Target, a DUF2087 domain-containing protein from Vagococcus hydrophili (possibly a single domain of it): MDEIKKKYFKDNRLTVIPKKEKNKLEVFSYCASFFEEDKEYSEVEINEVIMAFYDDYSIIRRYLVDYHFLERDKYGKVYKKTAKSS

Starting antibody Fv: VH: QVQLKQSGPGLVQPSQSLSITCTVSGFSLTKYGVHWVRQSPGKGLEWLGLIWLRGLTFYSPAFISRLSISEDNSKSQVFFKMNSLQADDTAIYFCARKGDKEAGRYMAYWGQGTSVTVSS VL: DIVMTQSQKFMSTTVGDRVSITCKASQNVNNYLAWYQQKPGQSPKLLIYSASNRFTGVPDRFTGSGSGTDFTLTISNMQSEDLADYFCQQFYSLRSSTFGGGTKLEIK

Predicted complex (target, then binder):
């Protein structure tokens, strides 16, 4: 995790989205660490957390959902962090 | 139990910086964000900012250019620094822990306050 | 900025009475509204969150109501220890929050 922060972040801001899939997974796994476990988020709340580290929040939100770090309901009203172990 | 204890100066000269340390106990900074709020006779209560998980920060637009919030999880400390103080920055400054899940954005547990006077 | 207005700066009441303190937002804040109590020389204490939910340890006589722009804190069966300043706060966005100017509650 510290290696990902050193390579892709400056002052807690993501500087680049990697092109290679393996690197994307590592970066977005790190981004997921900014979210609380077992908390329901509105889309506005998700966007506000992402904006603290990346200006184009919609692309990051889409990646986090598509790569299964976040789940959202049918209507896009409720998001939560995907459970990793249970 | 949850406690937030503040240390810092009482008197600051104009254009100087204010630094306050909030030392926390009864919870982990890895699980709870910490807010900063000030209170003055002229302006009442003003929300200043929040330090979030992994050191993410949210700053009020009115203060973002001169405010810095940081933490040291190993010492259970949150650090507040505000630059370029003027007379109207005279206030009591508080740190406060966010509530649990349902109360999660609000200030549930407060430090005792740090009274700051900017001499004019 | 969202301006929070508490139109009454001071309210006089009697022990045992019902008191209602109002707070108006300049725009819709849904239910992202809290009420705080502050006694002289003390830090604020959270009373009500999300417009209507009592925080832990808050007596049943404190009730929050309203949504959108108009909010009310009601204290039933007013007690002498309820002498305090009361503030509303909107926290609609994580990037910005504002407080009302406060209402000082006094006993006649």
């Amino acid at each position: 995790m510290d290696e990902i922060k050193k390579k892709y972040f400056k002052d807690n801001r993501l500087t680049v989205i990697p092109k290679k899939e393996k690197n994307k997974l590592e970066v977005f796994s790190y981004c997921a660490s900014f979210f609380e476990e077992d908390k329901e988020y509105s889309e506005v709340e998700i966007n506000e957390v992402i904006m603290a580290f990346y200006d184009d929040y919609s692309i990051i939100r889409r990646y986090l959902v598509d790569y299964h770090f976040l789940e959202r309901d049918k209507y896009g009203k409720v998001y939560k962090k995907t459970a990793k172990s249970s | 139990q949850v406690q937030l204890k503040q240390s810092g100066p009482g008197l600051v000269q104009p254009s100087q910086s204010l630094s306050i340390t909030c030392t926390v106990s009864g919870f982990s900074l890895t699980k709870y964000g910490v807010h900063w709020v000030r209170q003055s006779p002229g302006k009442g209560l003003e929300w200043l900012g929040l330090i979030w998980l992994r050191g993410l920060t949210f700053y009020s637009p009115a203060f973002i250019s001169r405010l810095s919030i940081s933490e040291d999880n190993s010492k259970s400390q949150v650090f507040f620094k505000m630059n370029s103080l003027q007379a109207d920055d005279t206030a009591i400054y508080f740190c406060a822990r966010k509530g649990d899940k349902e109360a999660g954005r609000y200030m549930a547990y407060w430090g005792q306050g740090t009274s700051v006077t900017v001499s004019s | 900025d969202i301006v929070m207005t508490q139109s009454q700066k001071f309210m006089s009441t009697t022990v045992g009475d019902r008191v209602s303190i109002t707070c108006k937002a300049s725009q819709n804040v849904n239910n992202y509204l809290a009420w705080y109590q502050q006694k002289p020389g003390q830090s604020p204490k959270l009373l009500i969150y999300s417009a209507s939910n009592r925080f832990t340890g808050v007596p049943d006589r404190f009730t929050g109501s309203g949504s959108g722009t108009d909010f009310t804190l009601t204290i039933s069966n007013m007690q002498s220890e309820d002498l305090a300043d009361y503030f509303c706060q909107q926290f609609y966005s994580l990037r910005s929050s504002t407080f009302g100017g406060g209402t000082k509650l006094e006993i006649k």

The site combines hydrophobic helical residues (Phe34, Val49, Ala52, Phe53), an acidic loop running from Glu36 to Glu40 that also holds Lys39, and two helical glutamates, Glu45 and Glu48. Antibody residues are labelled VH or VL, and unlabelled residues belong to the target. Numbering is sequential along each chain.

All structures and effects described here are computed predictions, and none has been confirmed by experiment. Each mutant is made from, and compared with, the best design so far, called the template.

The first mutant combines VH L53A and L56F. In the starting design, VH Leu53 rests against Glu36, while VH Leu56 sits among Phe34, Ala52 and Phe53. The pair is predicted to destabilize the complex severely. No reliable binding pose emerges, so new contacts cannot be assigned. Alanine may give up useful packing, or phenylalanine may crowd the hydrophobic patch.

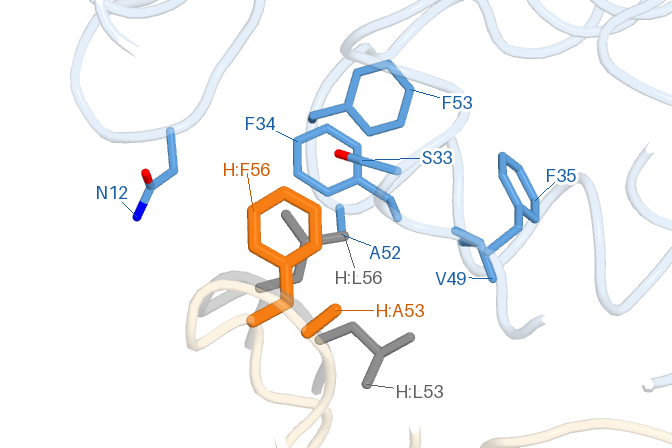
VH L53A and L56F near Phe34, Ala52 and Phe53, with old side chains in gray, new ones in orange and target residues in blue. Only one of the repeated predictions is pictured each time, with dashes for its possible hydrogen bonds; some don't hold up in repeat predictions, and the text doesn't count them.

The next mutant pairs VH R54T with VL R95D. VH Arg54 hydrogen-bonds to Ser33 and lies against Ser33 and Phe34. VL Arg95 touches Met51 and hydrogen-bonds to its backbone. Predicted binding is sharply reduced, and the antibody cannot be placed with confidence. Removing two positive charges and adding a negative one plausibly suits this acidic surface poorly, and threonine also lacks arginine's reach.

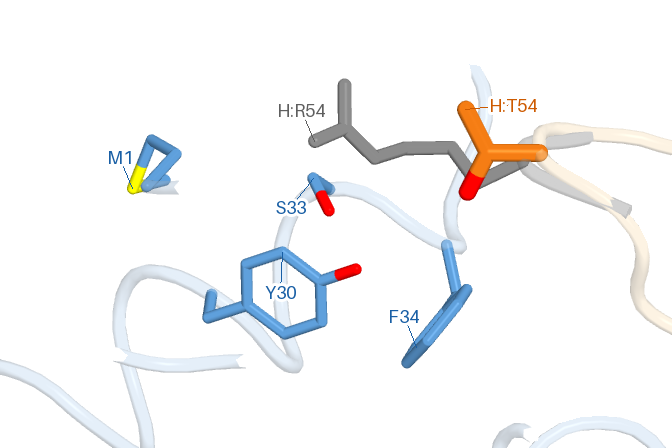
VH R54T, overlaid on the template's pose, with Tyr30, Ser33 and Phe34.

VH R54K and G55L are tried together with VL S93I and R95G. Besides the same two arginines, these replace VH Gly55, whose backbone hydrogen-bonds to Asn12, and VL Ser93, which hydrogen-bonds to Glu48. The set is expected to reduce affinity greatly, and it yields no dependable pose. Isoleucine cannot reproduce a serine hydroxyl's bond, and leucine may strain the loop where glycine was, but any of the four substitutions could be responsible.

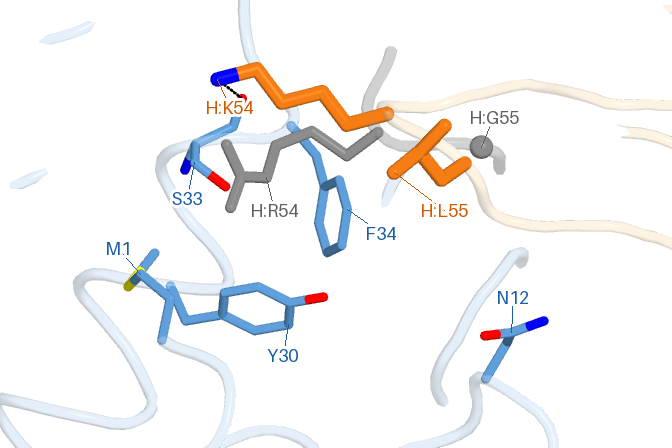
VH R54K and G55L beside Asn12, Tyr30, Ser33 and Phe34.

VH L53Y and R54L change adjacent CDR-H2 residues, the leucine that meets Glu36 and the arginine that engages Ser33 and Phe34. This mutant is predicted to be highly damaging, and its position on the target is uncertain. Leucine at VH 54 has no polar group to offer Ser33, which is one likely cost. The bulky tyrosine next to it may be another.

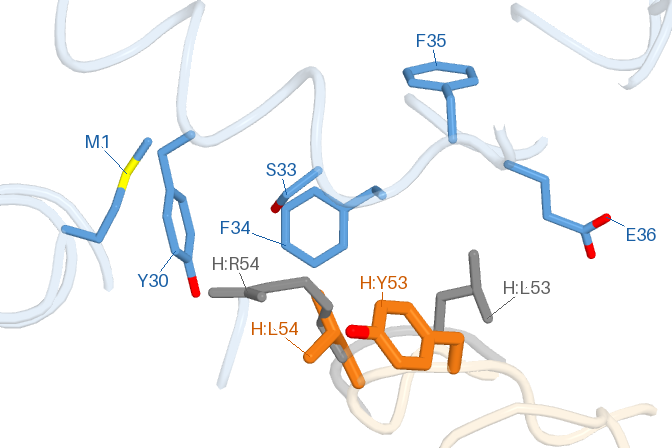
VH L53Y and R54L with Ser33, Phe34, Phe35 and Glu36.

VH L56R and VL L94N make two leucines polar. VH Leu56 occupies the patch around Phe34, and VL Leu94 leans on Glu48 while bonding to it through the backbone. The substitutions are expected to hurt badly. With no trustworthy pose to inspect, a reasonable guess is that a charged side chain is unwelcome on the hydrophobic patch, however acidic the surroundings. Asparagine may also pack less well than leucine.

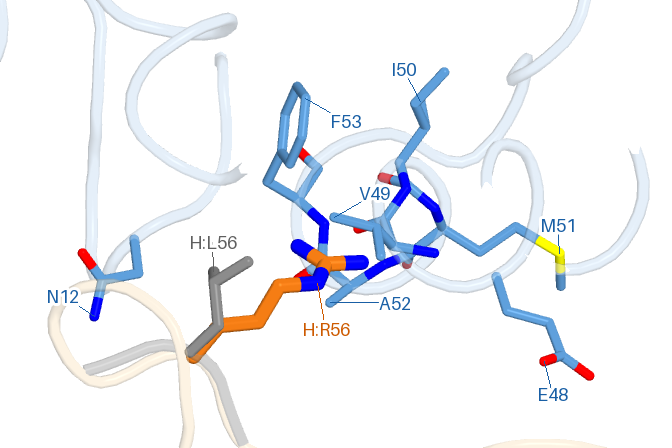
VH L56R, superimposed on the template's pose, near Val49, Ala52 and Phe53.

VL L94M and R95K alter the CDR-L3 residues that contact Glu48 and Met51, respectively. Predicted binding is greatly improved. VL Met94 keeps the backbone bond and the packing with Glu48 and also reaches Val49, while VL Lys95 leaves Met51 to lie against Glu48.

The heavy chain adjusts too. The VH Gly33 backbone now bonds to Glu36, VH Trp52 meets Val49 and VH Leu56 meets Asn12. The bond from VH Gly55 to Asn12 and the salt bridge from VH Lys98 to Glu36 disappear. Flexible methionine may fit the helix better while lysine preserves the positive charge, though their contributions cannot be separated. This mutant becomes the template.

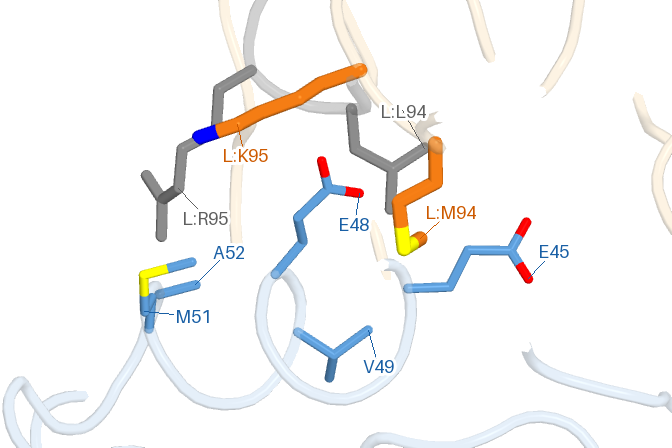
VL L94M and R95K with Glu48, Val49 and Met51.

On this background, VH L56F is combined with VH R105T. VH Leu56 touches Asn12, Phe34 and Ala52, and VH Arg105 forms a salt bridge with Glu45 and a hydrogen bond to the Glu40 backbone. The mutant is predicted to destabilize the complex strongly, leaving no credible binding geometry. Threonine cannot maintain the salt bridge, and phenylalanine is again a possible misfit.

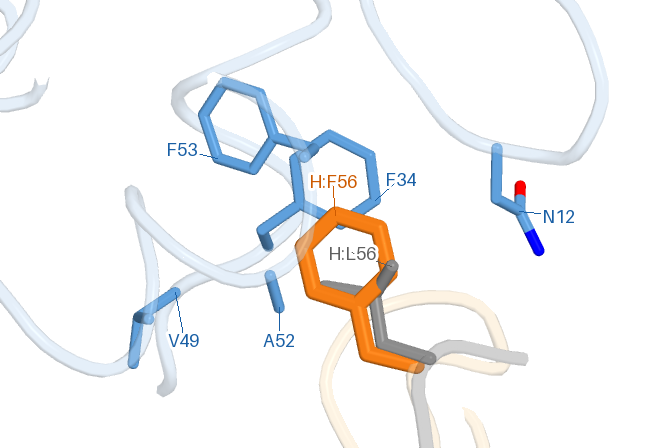
VH L56F, laid over the template's pose, among Asn12, Phe34, Ala52 and Phe53.

VH Y32R and K98D change the charges facing the target's loop. VH Tyr32 only grazes Glu36, and VH Lys98 lies close to the similarly charged Lys39. The pair is expected to enhance affinity. VH Arg32 lies along Glu36 and hydrogen-bonds to the Glu37 backbone, while VH Asp98 forms a salt bridge with Lys39 despite being near Glu36. CDR-H3 also gains backbone hydrogen bonds, from VH Gly99 and VH Glu102 to Lys39 and from VH Lys101 to the Glu40 backbone. Better local charge matching probably helps the loops settle together. Both substitutions enter the template.

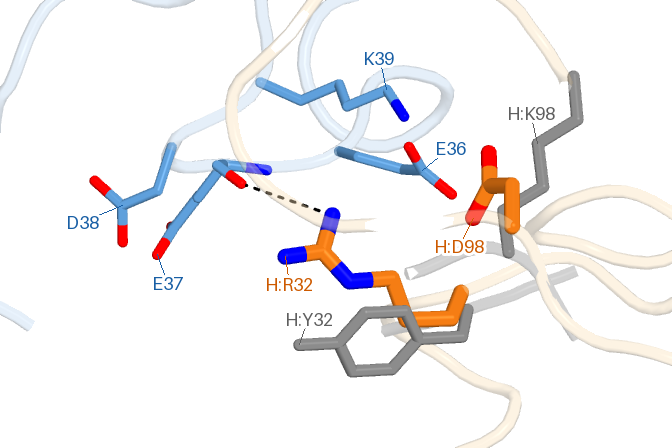
VH Y32R and K98D alongside Glu36, Glu37, Asp38 and Lys39.

The next mutant carries VH W52R, L53P, F58G and D98S. VH Trp52 bonds to the Phe34 backbone and contacts Glu36, Tyr41 and Val49, and VH Leu53 covers Phe34, Phe35 and Glu36. VH Phe58 rests on Glu48, Val49 and Ala52, while VH Asp98 pairs with Lys39 near Glu36. The combination is predicted to be advantageous.

VH Arg52 retains only Val49, and VH Pro53 retains Phe34 and Glu36. VH Gly58 makes no lasting contact, and VH Ser98 merely brushes Glu36 and Lys39. Elsewhere, VH Lys31 gains packing and a backbone bond with Glu37, and VH Arg105 settles against Glu45. VH Leu56 loses Asn12, and VH Gly99 and VH Glu102 lose their bonds to Lys39. Given so many losses, the contacts do not readily explain the gain. Proline may stiffen CDR-H2, and serine may relieve repulsion from Glu36. All four substitutions are carried forward.

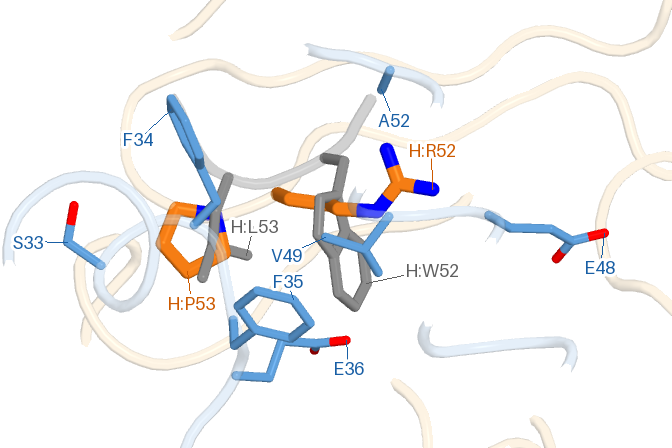
VH W52R and L53P with Phe34, Phe35, Glu36 and Val49.

VH R32G, G33H and G55H are joined by VL K95R. In the template, Glu36 takes a salt bridge from VH Arg32 and a backbone hydrogen bond from VH Gly33. VH Gly55 and VL Lys95 make only glancing contact with Asn12 and Glu48, respectively. Predicted binding falls steeply, and no pose is well supported. The grip on Glu36 is a likely casualty, and histidines may not fit where the glycines sit.

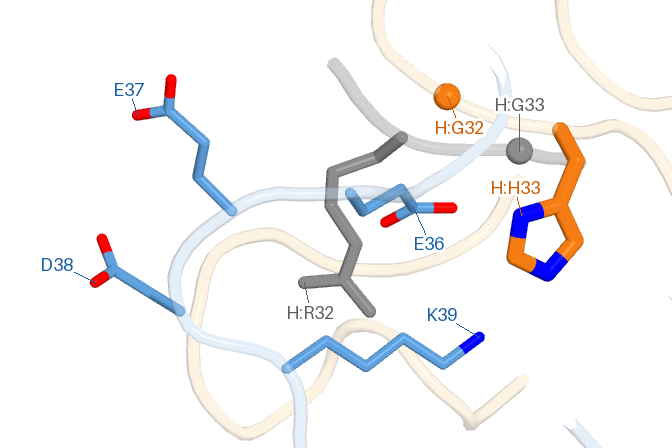
VH R32G and G33H near Glu36, Glu37, Asp38 and Lys39.

VH K31R is paired with VL K95H. VH Lys31 lies against Glu37 and shares a backbone-to-backbone bond with it, while VL Lys95 skims Glu48. Predicted binding is essentially unchanged. VH Arg31 makes the same contacts as the lysine, and VL His95 rests on Glu48. The swaps are probably tolerated because one leaves a backbone interaction intact and the other affects a marginal contact. The template stays as it is.

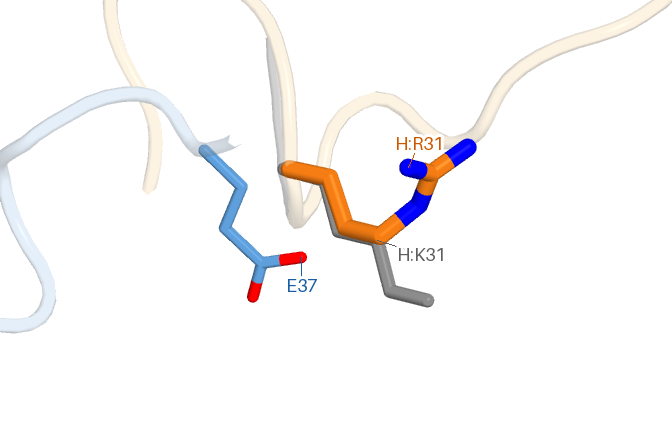
VH K31R next to Glu37.

VH E102P and R105H both fall in CDR-H3. VH Glu102 sits near the negative charge of Glu40, and VH Arg105 lies against Glu45 in a salt bridge. The mutant is expected to reduce affinity. VH Pro102 scarcely reaches Glu40, and VH His105 still contacts Glu45, but with a hydrogen bond in place of the salt bridge.

Backbone bonds from VH Lys101 to Asp38 and Glu40, and from VH Gly104 to Lys39, are lost. In return, Glu40 gains a backbone bond with VH Asp100 and packing with VH Lys101, and VH Arg32 presses against Glu36. The lost charge pair and rearranged loop seem to outweigh any relief of repulsion, and neither substitution is kept.

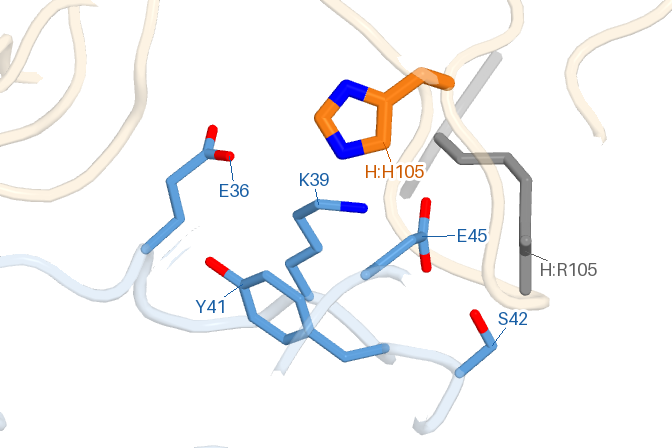
VH R105H with Tyr41, Ser42 and Glu45.

VH P53S and G104W replace the proline that contacts Phe34 and Glu36 and the glycine whose backbone bonds to Lys39. Together they are predicted to be very damaging, with no convincing placement on the target. Tryptophan may obstruct the close approach of CDR-H3, and serine may loosen CDR-H2.

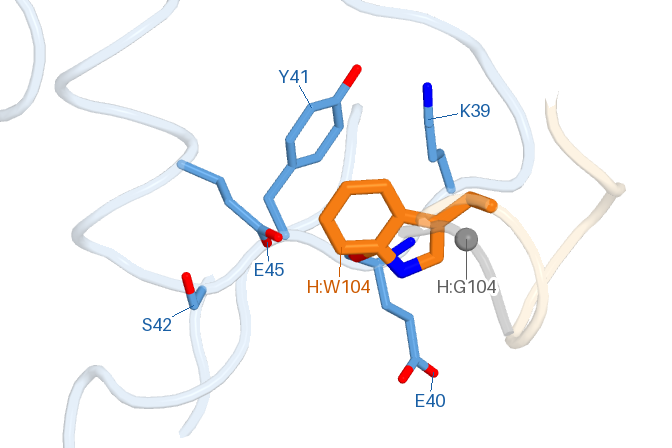
VH G104W beside Lys39, Glu40, Tyr41 and Glu45.

Another mutant combines VH R32Y, R52L, R54N and L56F. VH Arg32 pairs with Glu36, and VH Arg52 touches Val49. VH Arg54 spans Tyr30, Ser33 and Phe34, bonding to Ser33 and, through its backbone, to Asn12. VH Leu56 sits on Phe34, Ala52 and Phe53. The set is expected to hurt severely, and its contacts cannot be modelled reliably. Stripping these arginines plausibly weakens attraction to the acidic target, and phenylalanine at VH 56 remains a suspect, although it is not tested alone.

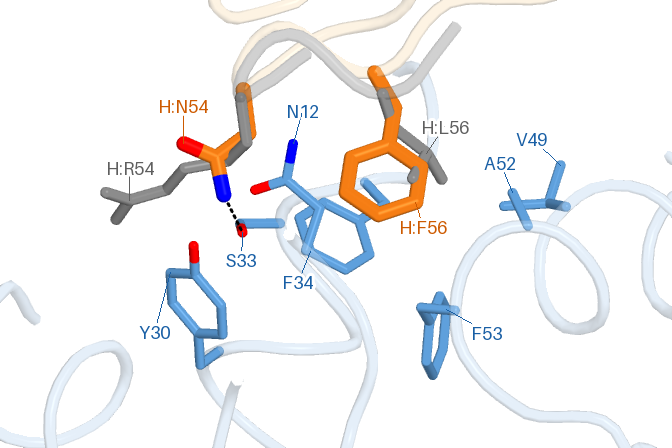
VH R54N and L56F with Tyr30, Ser33, Phe34, Ala52 and Phe53.

VH K31T and L56V are tried with VL Y92F and S93T. VH Lys31 holds Glu37, VH Leu56 covers the hydrophobic patch, VL Tyr92 lightly touches Val44, and VL Ser93 hydrogen-bonds to Glu48. Predicted binding is reduced, so the template is retained. VH Thr31 and VL Phe92 reproduce the earlier contacts. VH Val56, however, reaches only Phe34, VL Thr93 no longer bonds to Glu48, and VH Arg54 loses its backbone bond to Asn12. The shorter valine and the missing hydrogen bonds are the likeliest causes, which suggests that even conservative substitutions can be costly here.

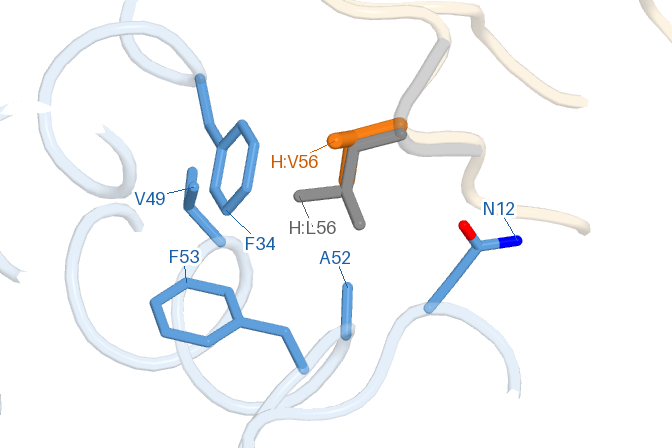
VH L56V among Asn12, Phe34, Ala52 and Phe53.

The best design overall carries VH Y32R, W52R, L53P, F58G and K98S with VL L94M and R95K. Its interface is modelled with confidence, and its predicted binding is far better than that of the starting Fv.

Final design: VH: QVQLKQSGPGLVQPSQSLSITCTVSGFSLTKRGVHWVRQSPGKGLEWLGLIRPRGLTGYSPAFISRLSISEDNSKSQVFFKMNSLQADDTAIYFCARSGDKEAGRYMAYWGQGTSVTVSS VL: DIVMTQSQKFMSTTVGDRVSITCKASQNVNNYLAWYQQKPGQSPKLLIYSASNRFTGVPDRFTGSGSGTDFTLTISNMQSEDLADYFCQQFYSMKSSTFGGGTKLEIK

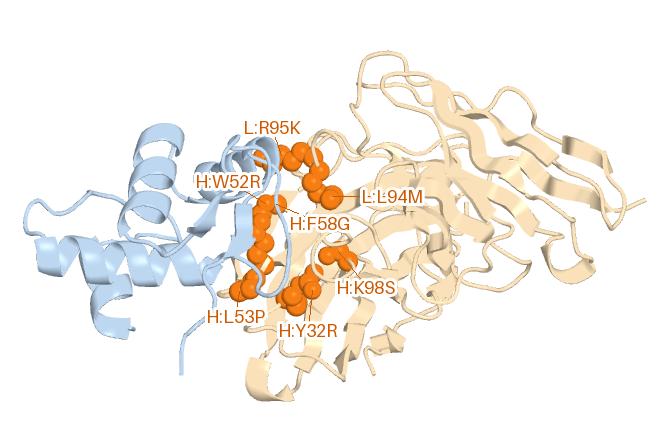
The whole final complex, with the target in pale blue, the antibody in pale orange and side chains that differ from the start as orange spheres.

Because the substitutions come in groups, preferences at single positions are inferences. The predictions favor arginine at VH 32 and VH 105 to pair with Glu36 and Glu45, and at VH 54 to lie across Tyr30, Ser33 and Phe34. On the hydrophobic patch they favor leucine at VH 56, with proline at VH 53 nearby. At Glu48 they favor a small hydrogen-bonding serine at VL 93 and a flexible, nonpolar methionine at VL 94, which bonds through its backbone. The loop from Glu36 to Glu40 is held largely by backbone bonds from VH 31, 33, 101 and 104. There appears to be some freedom of side chain at VH 31 and VL 95, and the aromatic rings at VH 52 and VH 58 are dispensable in the final combination.

The predictions disfavor mutants that put bulky residues in place of the glycines at VH 33, 55 or 104, that make VH 56 aromatic, charged or shorter, or that remove the arginines at VH 32, 54 or 105. Positive charge appears most useful where it meets a specific acidic partner, and the favored designs do without it at VH 98, next to the target's Lys39.